Nanobody substitutions against a Clostridium SIS domain-containing protein

The target is an SIS domain-containing protein from Clostridium: MEIMKERDFYDVFELVEKADKNYVYGSGAVQKNAAKDLKRSMIFGNKLIYVIEGREETNIILDALSSKDIFFLLSLSGNNLFMNEFAQKLKEKDVKIISITQVGNNELASISDISLQFYTHPISVGENKTKLYSTTQFFLINQILLLKYLEYR

The starting nanobody, numbered sequentially like the target, is: QVQLAESGGGLVQAGGSLRLSCAASGRTSSIYSMGWFRQAPGKERDFVAGIEWDGGSTYYADSVKGRFTITRDNYKNTLYLQMDSLKPEDTAVYYCKGDFEFPGRNLHLEVWGQGTLVTVSS

Computed backbone of the complex, before any changes:
């Protein structure tokens, strides 16, 4: 988190301010909670972000999206198949993508216009058959984004 | 704790069929997604098929589309892979992977099974 606290987010906020509409979608249950948290945080900064909850909503919204819109995409691994399929469709429409993933080379980060990454060290248990990841960092990044946005505007 | 156990591998002739099973045990109420991966000798572990647990949406690698079918039994917490029209290039150790999320605790678990060998002879 120290690296994210020192990051200059001007690139993110320039996209957010230029956009007609800002959207957010999370790939799993934790990422969906973090997407709702981002919306709630940014309302405090007088910035509306539309949460897309379900897959069927992503298909519906694609018809209304244009290059004037941006999408925050939240995925721990950055390798979720549905998320990355959706991200490719966003790229085809020139929608700007801001992704939030764990640190590493992942497909979502590679196709995003801006890739925000946090470190989460997996703990291995059960003869290395199970890896446990903390996902609290999504909520910490949301808070950093809010505080930096308040400084930006 | 969560554990995954694969079964159903074996030797089959080209053109034949096999059905793999992966039983999840332990704290299974938090299954987010499950999938199958395979690893041929000397190769990296490759994605085969995946399913999201709550929506039932399925995904397939191009090499298996139309031949393999992934399904689930939510009551038994068991993932299946029906493998039809098998080819020698399908020979691999097949691994079950489960992703489990605990949103109230901000935790994500990645769990792998031990693997089951599938051999397809010509």
């Amino acid at each position: 988190m120290e690296i994210m606290k020192e990051r200059d987010f001007y690139d993110v906020f320039e996209l957010v301010e230029k956009a007609d509409k800002n959207y957010v979608y999370g790939s799993g249950a934790v990422q969906k909670n973090a997407a709702k948290d981002l919306k709630r945080s940014m309302i405090f900064g007088n910035k509306l972000i539309y949460v897309i909850e379900g897959r069927e909503e992503t298909n519906i919204i694609l018809d209304a999206l244009s290059s004037k819109d941006i999408f925050f995409l939240l995925s721990l691994s950055g390798n979720n198949l549905f998320m990355n399929e959706f991200a490719q469709k966003l790229k085809e429409k020139d929608v700007k993508i801001i992704s939030i993933t764990q640190v590493g080379n992942n497909e979502l980060a590679s196709i995003s216009d801006i890739s925000l990454q946090f470190y989460t060290h997996p703990i291995s248990v059960g003869e290395n058959k199970t890896k446990l990841y903390s996902t609290t960092q999504f909520f910490l990044i949301n808070q950093i984004l809010l505080l930096k946005y308040l400084e930006y505007r | 704790q969560v554990q995954l156990a694969e079964s159903g591998g074996g030797l089959v002739q080209a053109g034949g069929s096999l059905r793999l099973s992966c039983a999840a045990s332990g704290r299974t109420s938090s299954i987010y997604s499950m999938g199958w991966f395979r690893q041929a000798p000397g190769k990296e572990r490759d994605f085969v098929a995946g399913i999201e647990w709550d929506g039932g949406s399925t995904y397939y690698a191009d090499s298996v589309k139309g031949r393999f079918t992934i399904t689930r039994d939510n009551y038994k917490n068991t993932l299946y892979l029906q493998m039809d029209s098998l080819k020698p290039e399908d020979t691999a150790v097949y691994y079950c992977k489960g992703d489990f999320e605990f949103p109230g605790r901000n935790l994500h678990l990645e769990v792998w099974g031990q693997g089951t060998l599938v051999t397809v002879s010509s």

Every structure and binding outcome here is a prediction, and nothing has been measured.

The first design, Y32P/E101G/L107K, is predicted to weaken binding severely. In the starting nanobody, Y32 of CDR1 lies against target S27 and G28 and hydrogen-bonds to N80. In CDR3, E101 hydrogen-bonds to the backbone of target A29 and V30, and L107 rests on target L132. Proline and glycine cannot make those side-chain bonds, and lysine puts a charge beside a hydrophobic partner. The model cannot place the variant reliably or separate these effects, and the starting sequence remains the incumbent.

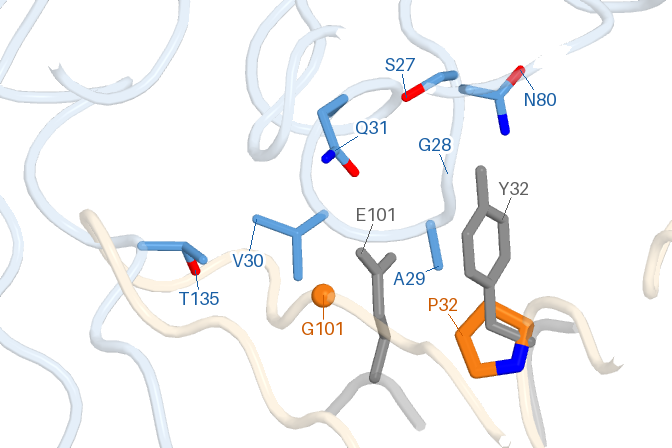
E101G and Y32P laid onto the earlier pose near target S27 to V30 and N80, with old side chains gray, new ones orange and target residues blue. The close-ups each come from a single predicted structure, whose polar contacts are dashed; the text goes by what most predictions agree on, which may be fewer bonds.

With L109V in CDR3, predicted affinity rises. The leucine sits against T130 and L132 on a target strand, whereas the shorter valine only grazes T130, K131 and L132. Less contact does not explain a gain. Valine does favor extended backbone, so it may suit a segment whose neighbors, binder H108 and E110, pair with that strand. This design becomes the incumbent.

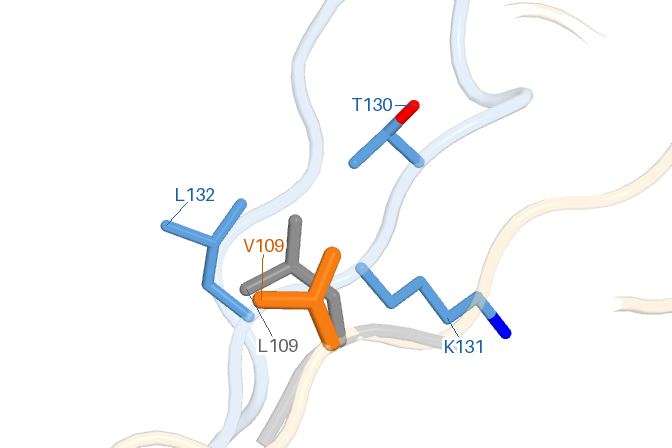
L109V beside target T130, K131 and L132.

E110N, next door in CDR3, leaves predicted affinity about the same. Both residues make a backbone-to-backbone hydrogen bond with target K131, which needs no side-chain charge. Elsewhere, binder Y32 and E52 gain contacts around target N80 and L81, while binder Y32, F47 and Y59 lose contacts with target S27, L81 and F82, respectively. The incumbent keeps E110.

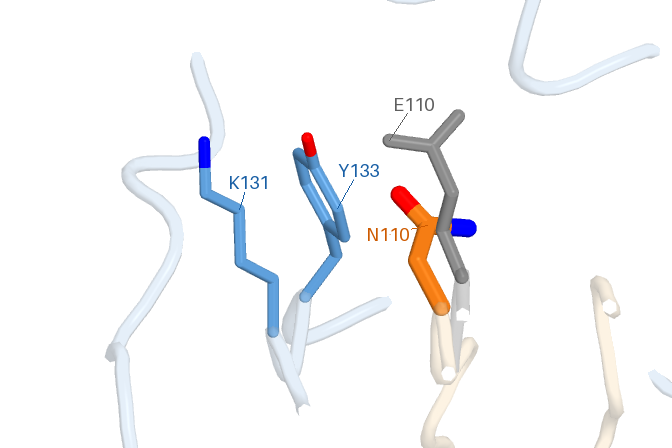
E110N with target K131 and Y133.

Y32F/D54T/Y59E is computed to be roughly neutral. Binder F32 still covers target S27 and G28 but, without the hydroxyl, loses the hydrogen bonds to S27 and N80. In CDR2, T54 gives up the aspartate's faint contact with target R55, and E59 keeps the tyrosine's contact with target L81 but not F82. The lost interactions appear dispensable, at least in this combination. None of these substitutions is kept.

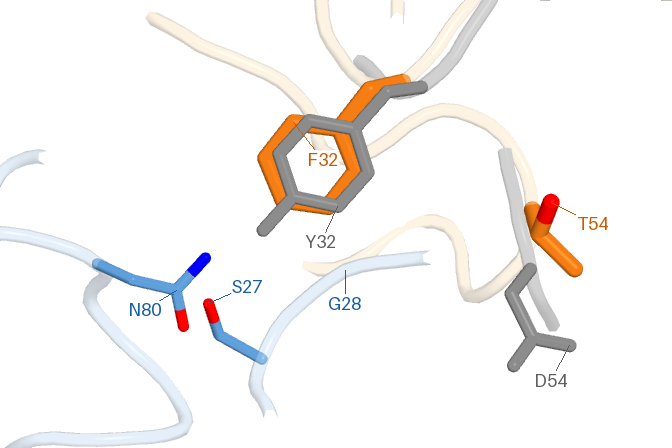
Y32F and D54T, shown with target S27, G28 and N80.

Y59F alone makes no appreciable difference to predicted binding. Either ring at this CDR2 position lies against L81 and F82 on a target helix, so the hydroxyl seems to add little to a mostly hydrophobic contact. The incumbent retains tyrosine.

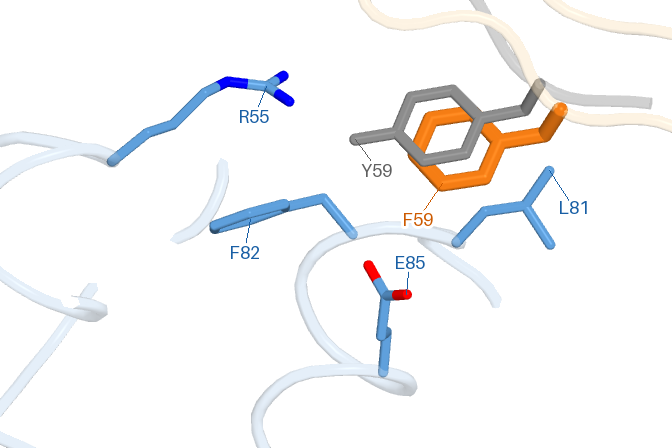
Y59F near target R55, L81, F82 and E85.

Predicted affinity falls sharply with Y59F/N106F/V109W, and no dependable pose emerges. Since Y59F is neutral alone, suspicion rests on the CDR3 substitutions. Binder N106 bonds through its backbone to target T135 and also hydrogen-bonds to T136. Phenylalanine removes its polar side chain and adds bulk, while tryptophan at binder 109 may crowd the strand around target T130 to L132. Either or both could be responsible, and the design is dropped.

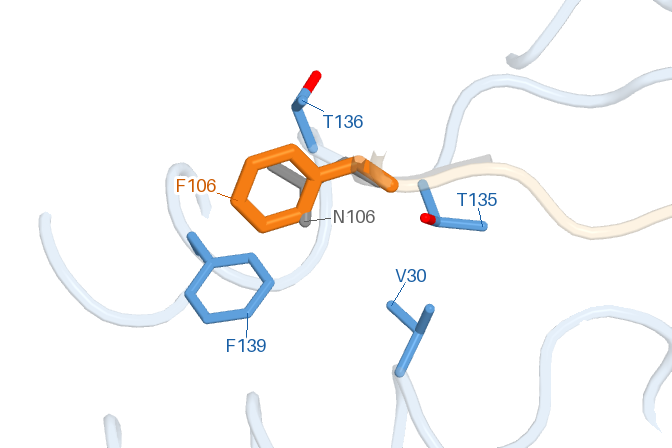
N106F among target V30, T135, T136 and F139.

For Y32F/E101F/F102W, the computed effect is strongly unfavorable. The variant has no reliable placement, so only the old contacts offer clues. Y32F has already been tolerated in another combination, and binder F102 only brushes target V30. E101F looks the likeliest cause, because it replaces a carboxylate bonded to the backbone of target A29 and V30 with a nonpolar ring, though the larger W102 may contribute. The incumbent stands.

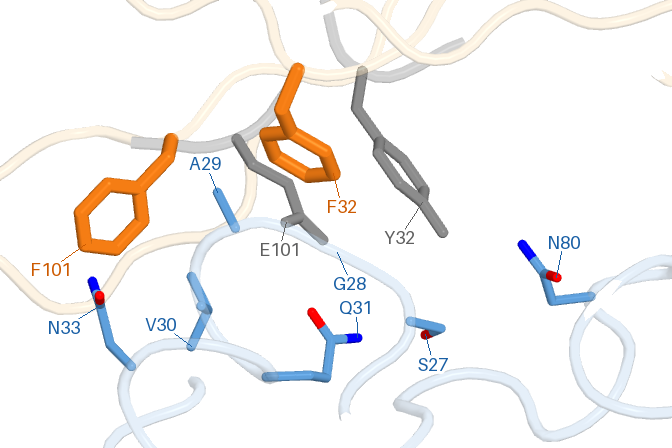
E101F and Y32F near target S27 to Q31, N33 and N80.

P103R in CDR3 is predicted to weaken binding greatly. The proline fits against target A29 and V30, while arginine makes only glancing contact with them and with N33. Binder E101 also loses its packing against V30. A compact, rigid residue probably both suits this small hydrophobic surface and holds the loop in shape, which a long, flexible cation would do poorly. Proline stays.

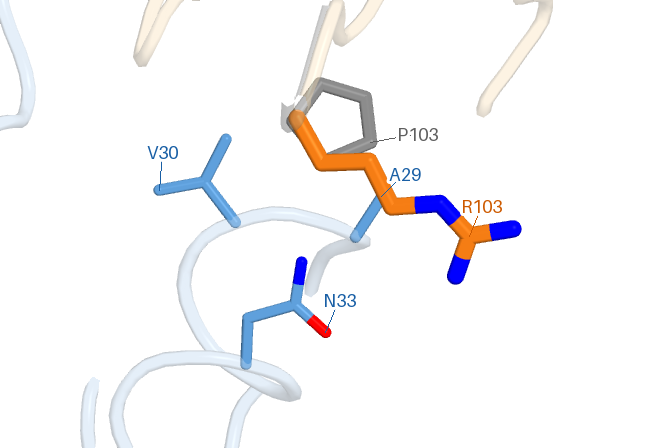
P103R facing target A29, V30 and N33.

Y32D/S57T/E101D is predicted to strengthen binding. Binder D32 loses the tyrosine's hydrogen bonds and only skims target S27 and G28. In CDR2, T57 hydrogen-bonds to target R55, which the serine hardly reaches. Binder D101 contacts target A29 and V30 and keeps the bond to the A29 backbone, though not the one to V30. These target residues begin a helix, where exposed backbone NH groups generally welcome a carboxylate. The gain cannot be assigned to any one substitution, and all three pass into the new incumbent.

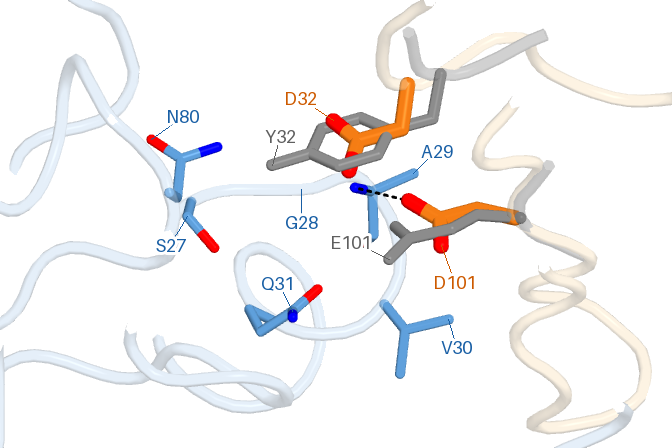
E101D and Y32D alongside target S27 to Q31 and N80.

S30Y/G55P/E110Y brings a large fall in predicted affinity and leaves the pose unresolved. In the incumbent, S30 of CDR1 lightly touches target A29, G55 of CDR2 lightly touches target R55, and binder E110 pairs with the backbone of target K131. Proline could distort the CDR2 turn, and either tyrosine could be too bulky, but the contacts do not identify a cause. The design is set aside.

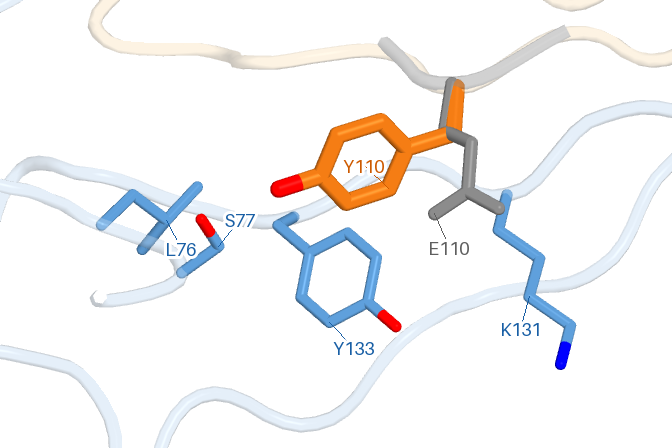
E110Y with target L76, S77, K131 and Y133.

With S30G/D101N/P103S, predicted affinity drops steeply. Binder G30 loses the light touch on target A29. Binder N101 still meets target V30 but no longer bonds to the A29 backbone, and S103 trades the proline's contact with A29 for contact with V30 and a hydrogen bond to target N33. Farther away, binder D54 loses its backbone bond to target R55, and binder Q114 leaves target K129. Removing both the carboxylate and the proline may unsettle the whole pose, although their shares are unknown. Nothing is carried forward.

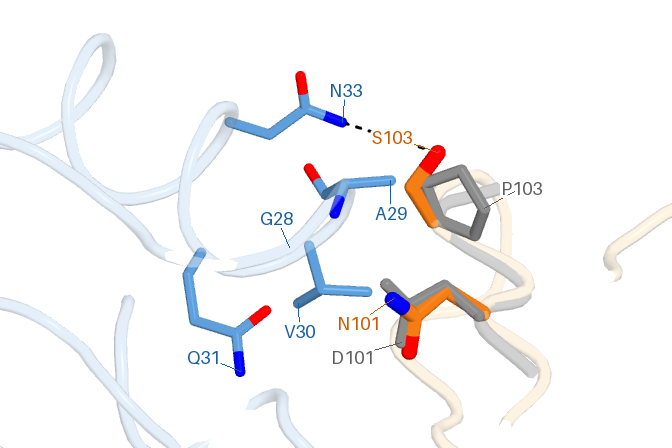
D101N and P103S beside target G28 to Q31 and N33.

E110D is computed to be unfavorable. The backbone bond from this CDR3 position to target K131 survives, so the contacts do not account for the loss. Aspartate is generally a poor strand former, but the similarly short asparagine is neutral here, so length alone is no explanation. Holding a charge closer to the paired backbones might matter. The incumbent keeps glutamate.

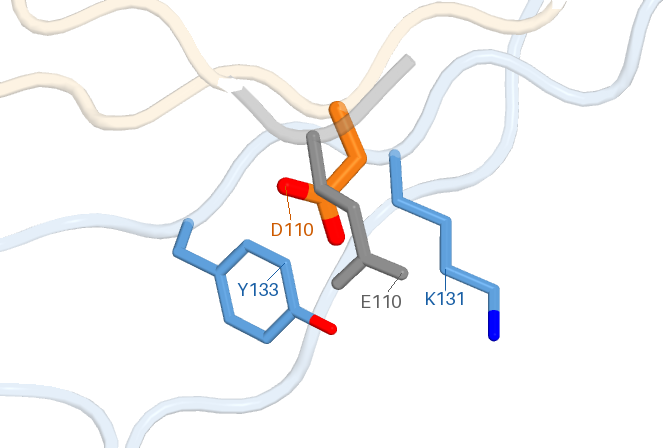
E110D next to target K131 and Y133.

Predicted affinity rises with T28I/D54E/L107I. Position 28 in CDR1 has no lasting target contact before or after. In CDR2, D54 offers only a backbone hydrogen bond to target R55, whereas E54 keeps that bond, lies against R55, bonds to its backbone and forms salt bridges with both target K32 and R55. The extra methylene plausibly brings the acid within reach of these basic side chains. In CDR3, I107 settles on target L132, where the incumbent's leucine only grazes V30 and Y133 to T135. D54E shows the richest change in contacts, but it is not tested alone. The three together give the new incumbent.

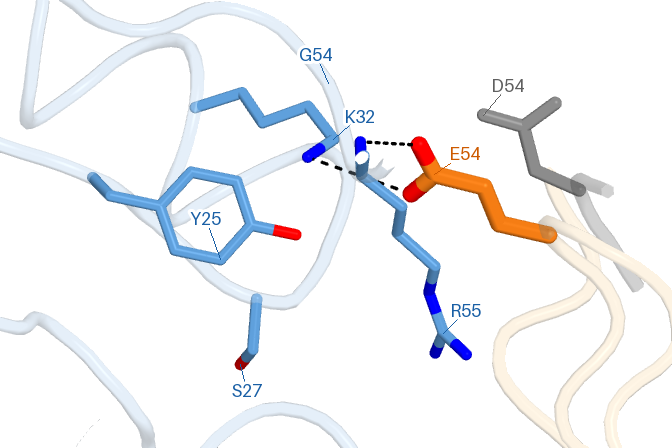
D54E among target Y25, S27, K32, G54 and R55.

D101N on its own is predicted to weaken binding markedly. The binder's asparagine touches target A29 and V30 but loses the hydrogen bond to the A29 backbone. Binder E52 in CDR2 also loses its bonds to target N80, L81 and F82, and new contacts from binder F47 to L81 and Y59 to F82 do not compensate. Asparagine is nearly the same size as aspartate, so the result points to the negative charge as what suits the start of this helix. D101 stays.

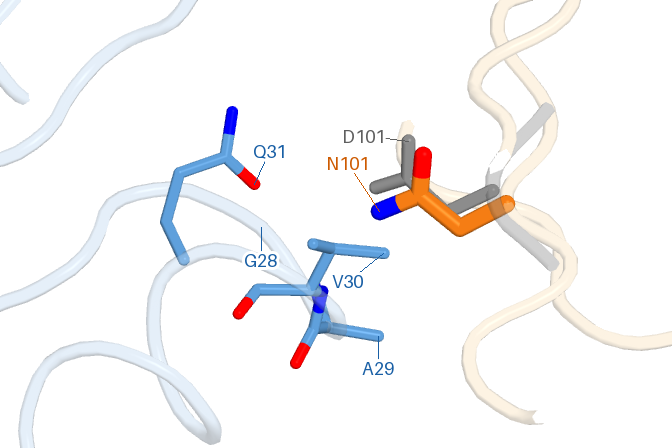
D101N at target G28, A29, V30 and Q31.

D101L/F102V/I107L is computed to be highly unfavorable, with no trustworthy pose. Within CDR3, L101 cannot bond to the backbone of target A29, V102 shrinks a side chain that only brushes target V30, and L107 replaces the isoleucine resting on target L132. Leucine at 107 is present in earlier incumbents, so losing the acid at 101 is the more likely cause, though this design does not isolate it. The incumbent is unchanged.

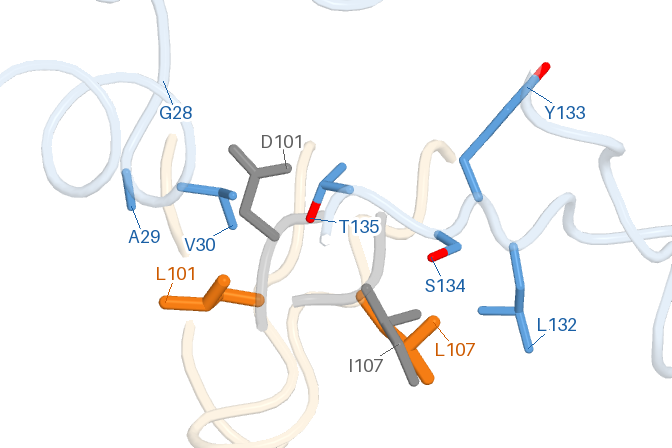
D101L and I107L with target G28 to V30 and L132 to T135.

The best design overall carries T28I/Y32D/D54E/S57T/E101D/L107I/L109V. It has a confidently modelled interface and far higher predicted affinity than the start.

Its sequence is: QVQLAESGGGLVQAGGSLRLSCAASGRISSIDSMGWFRQAPGKERDFVAGIEWEGGTTYYADSVKGRFTITRDNYKNTLYLQMDSLKPEDTAVYYCKGDFDFPGRNIHVEVWGQGTLVTVSS

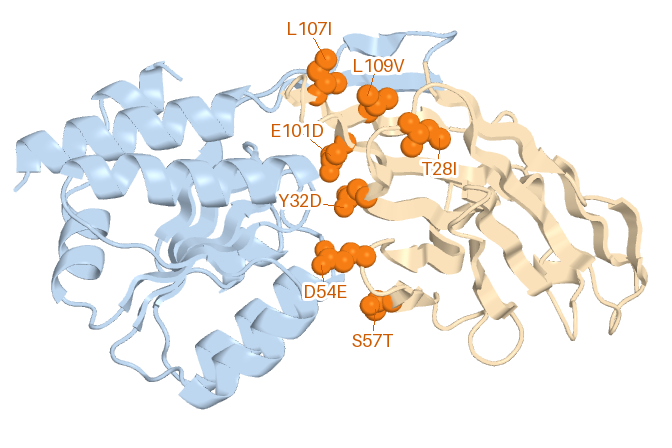
The final complex, with the target pale blue, the binder pale orange and side chains that differ from the start as orange spheres.

Against this target, the predictions favor an acid at binder 101, facing the helix that begins at target A29 and V30, with a compact proline at binder 103. In CDR2, they favor glutamates at 52 and 54 and threonine at 57 around target R55, with E54 also reaching target K32 and E52 bonding to target N80 through F82. Binder 59 covers target L81 and accepts either tyrosine or phenylalanine, while binder 32 needs no aromatic ring.

The rest of the modelled interface rests largely on backbone pairing, with binder N106, H108, E110 and framework W112 bonding to target T135, Y133, K131 and K129, respectively. Along this stretch, the predictions favor modest branched hydrophobic residues, isoleucine at binder 107 against target L132 and valine at binder 109, with glutamate or asparagine at 110. They argue against an uncharged residue at binder 101, arginine at 103 and aspartate at 110. Large aromatics at binder 106, 109 and 110 also look risky, although that evidence comes only from combined substitutions.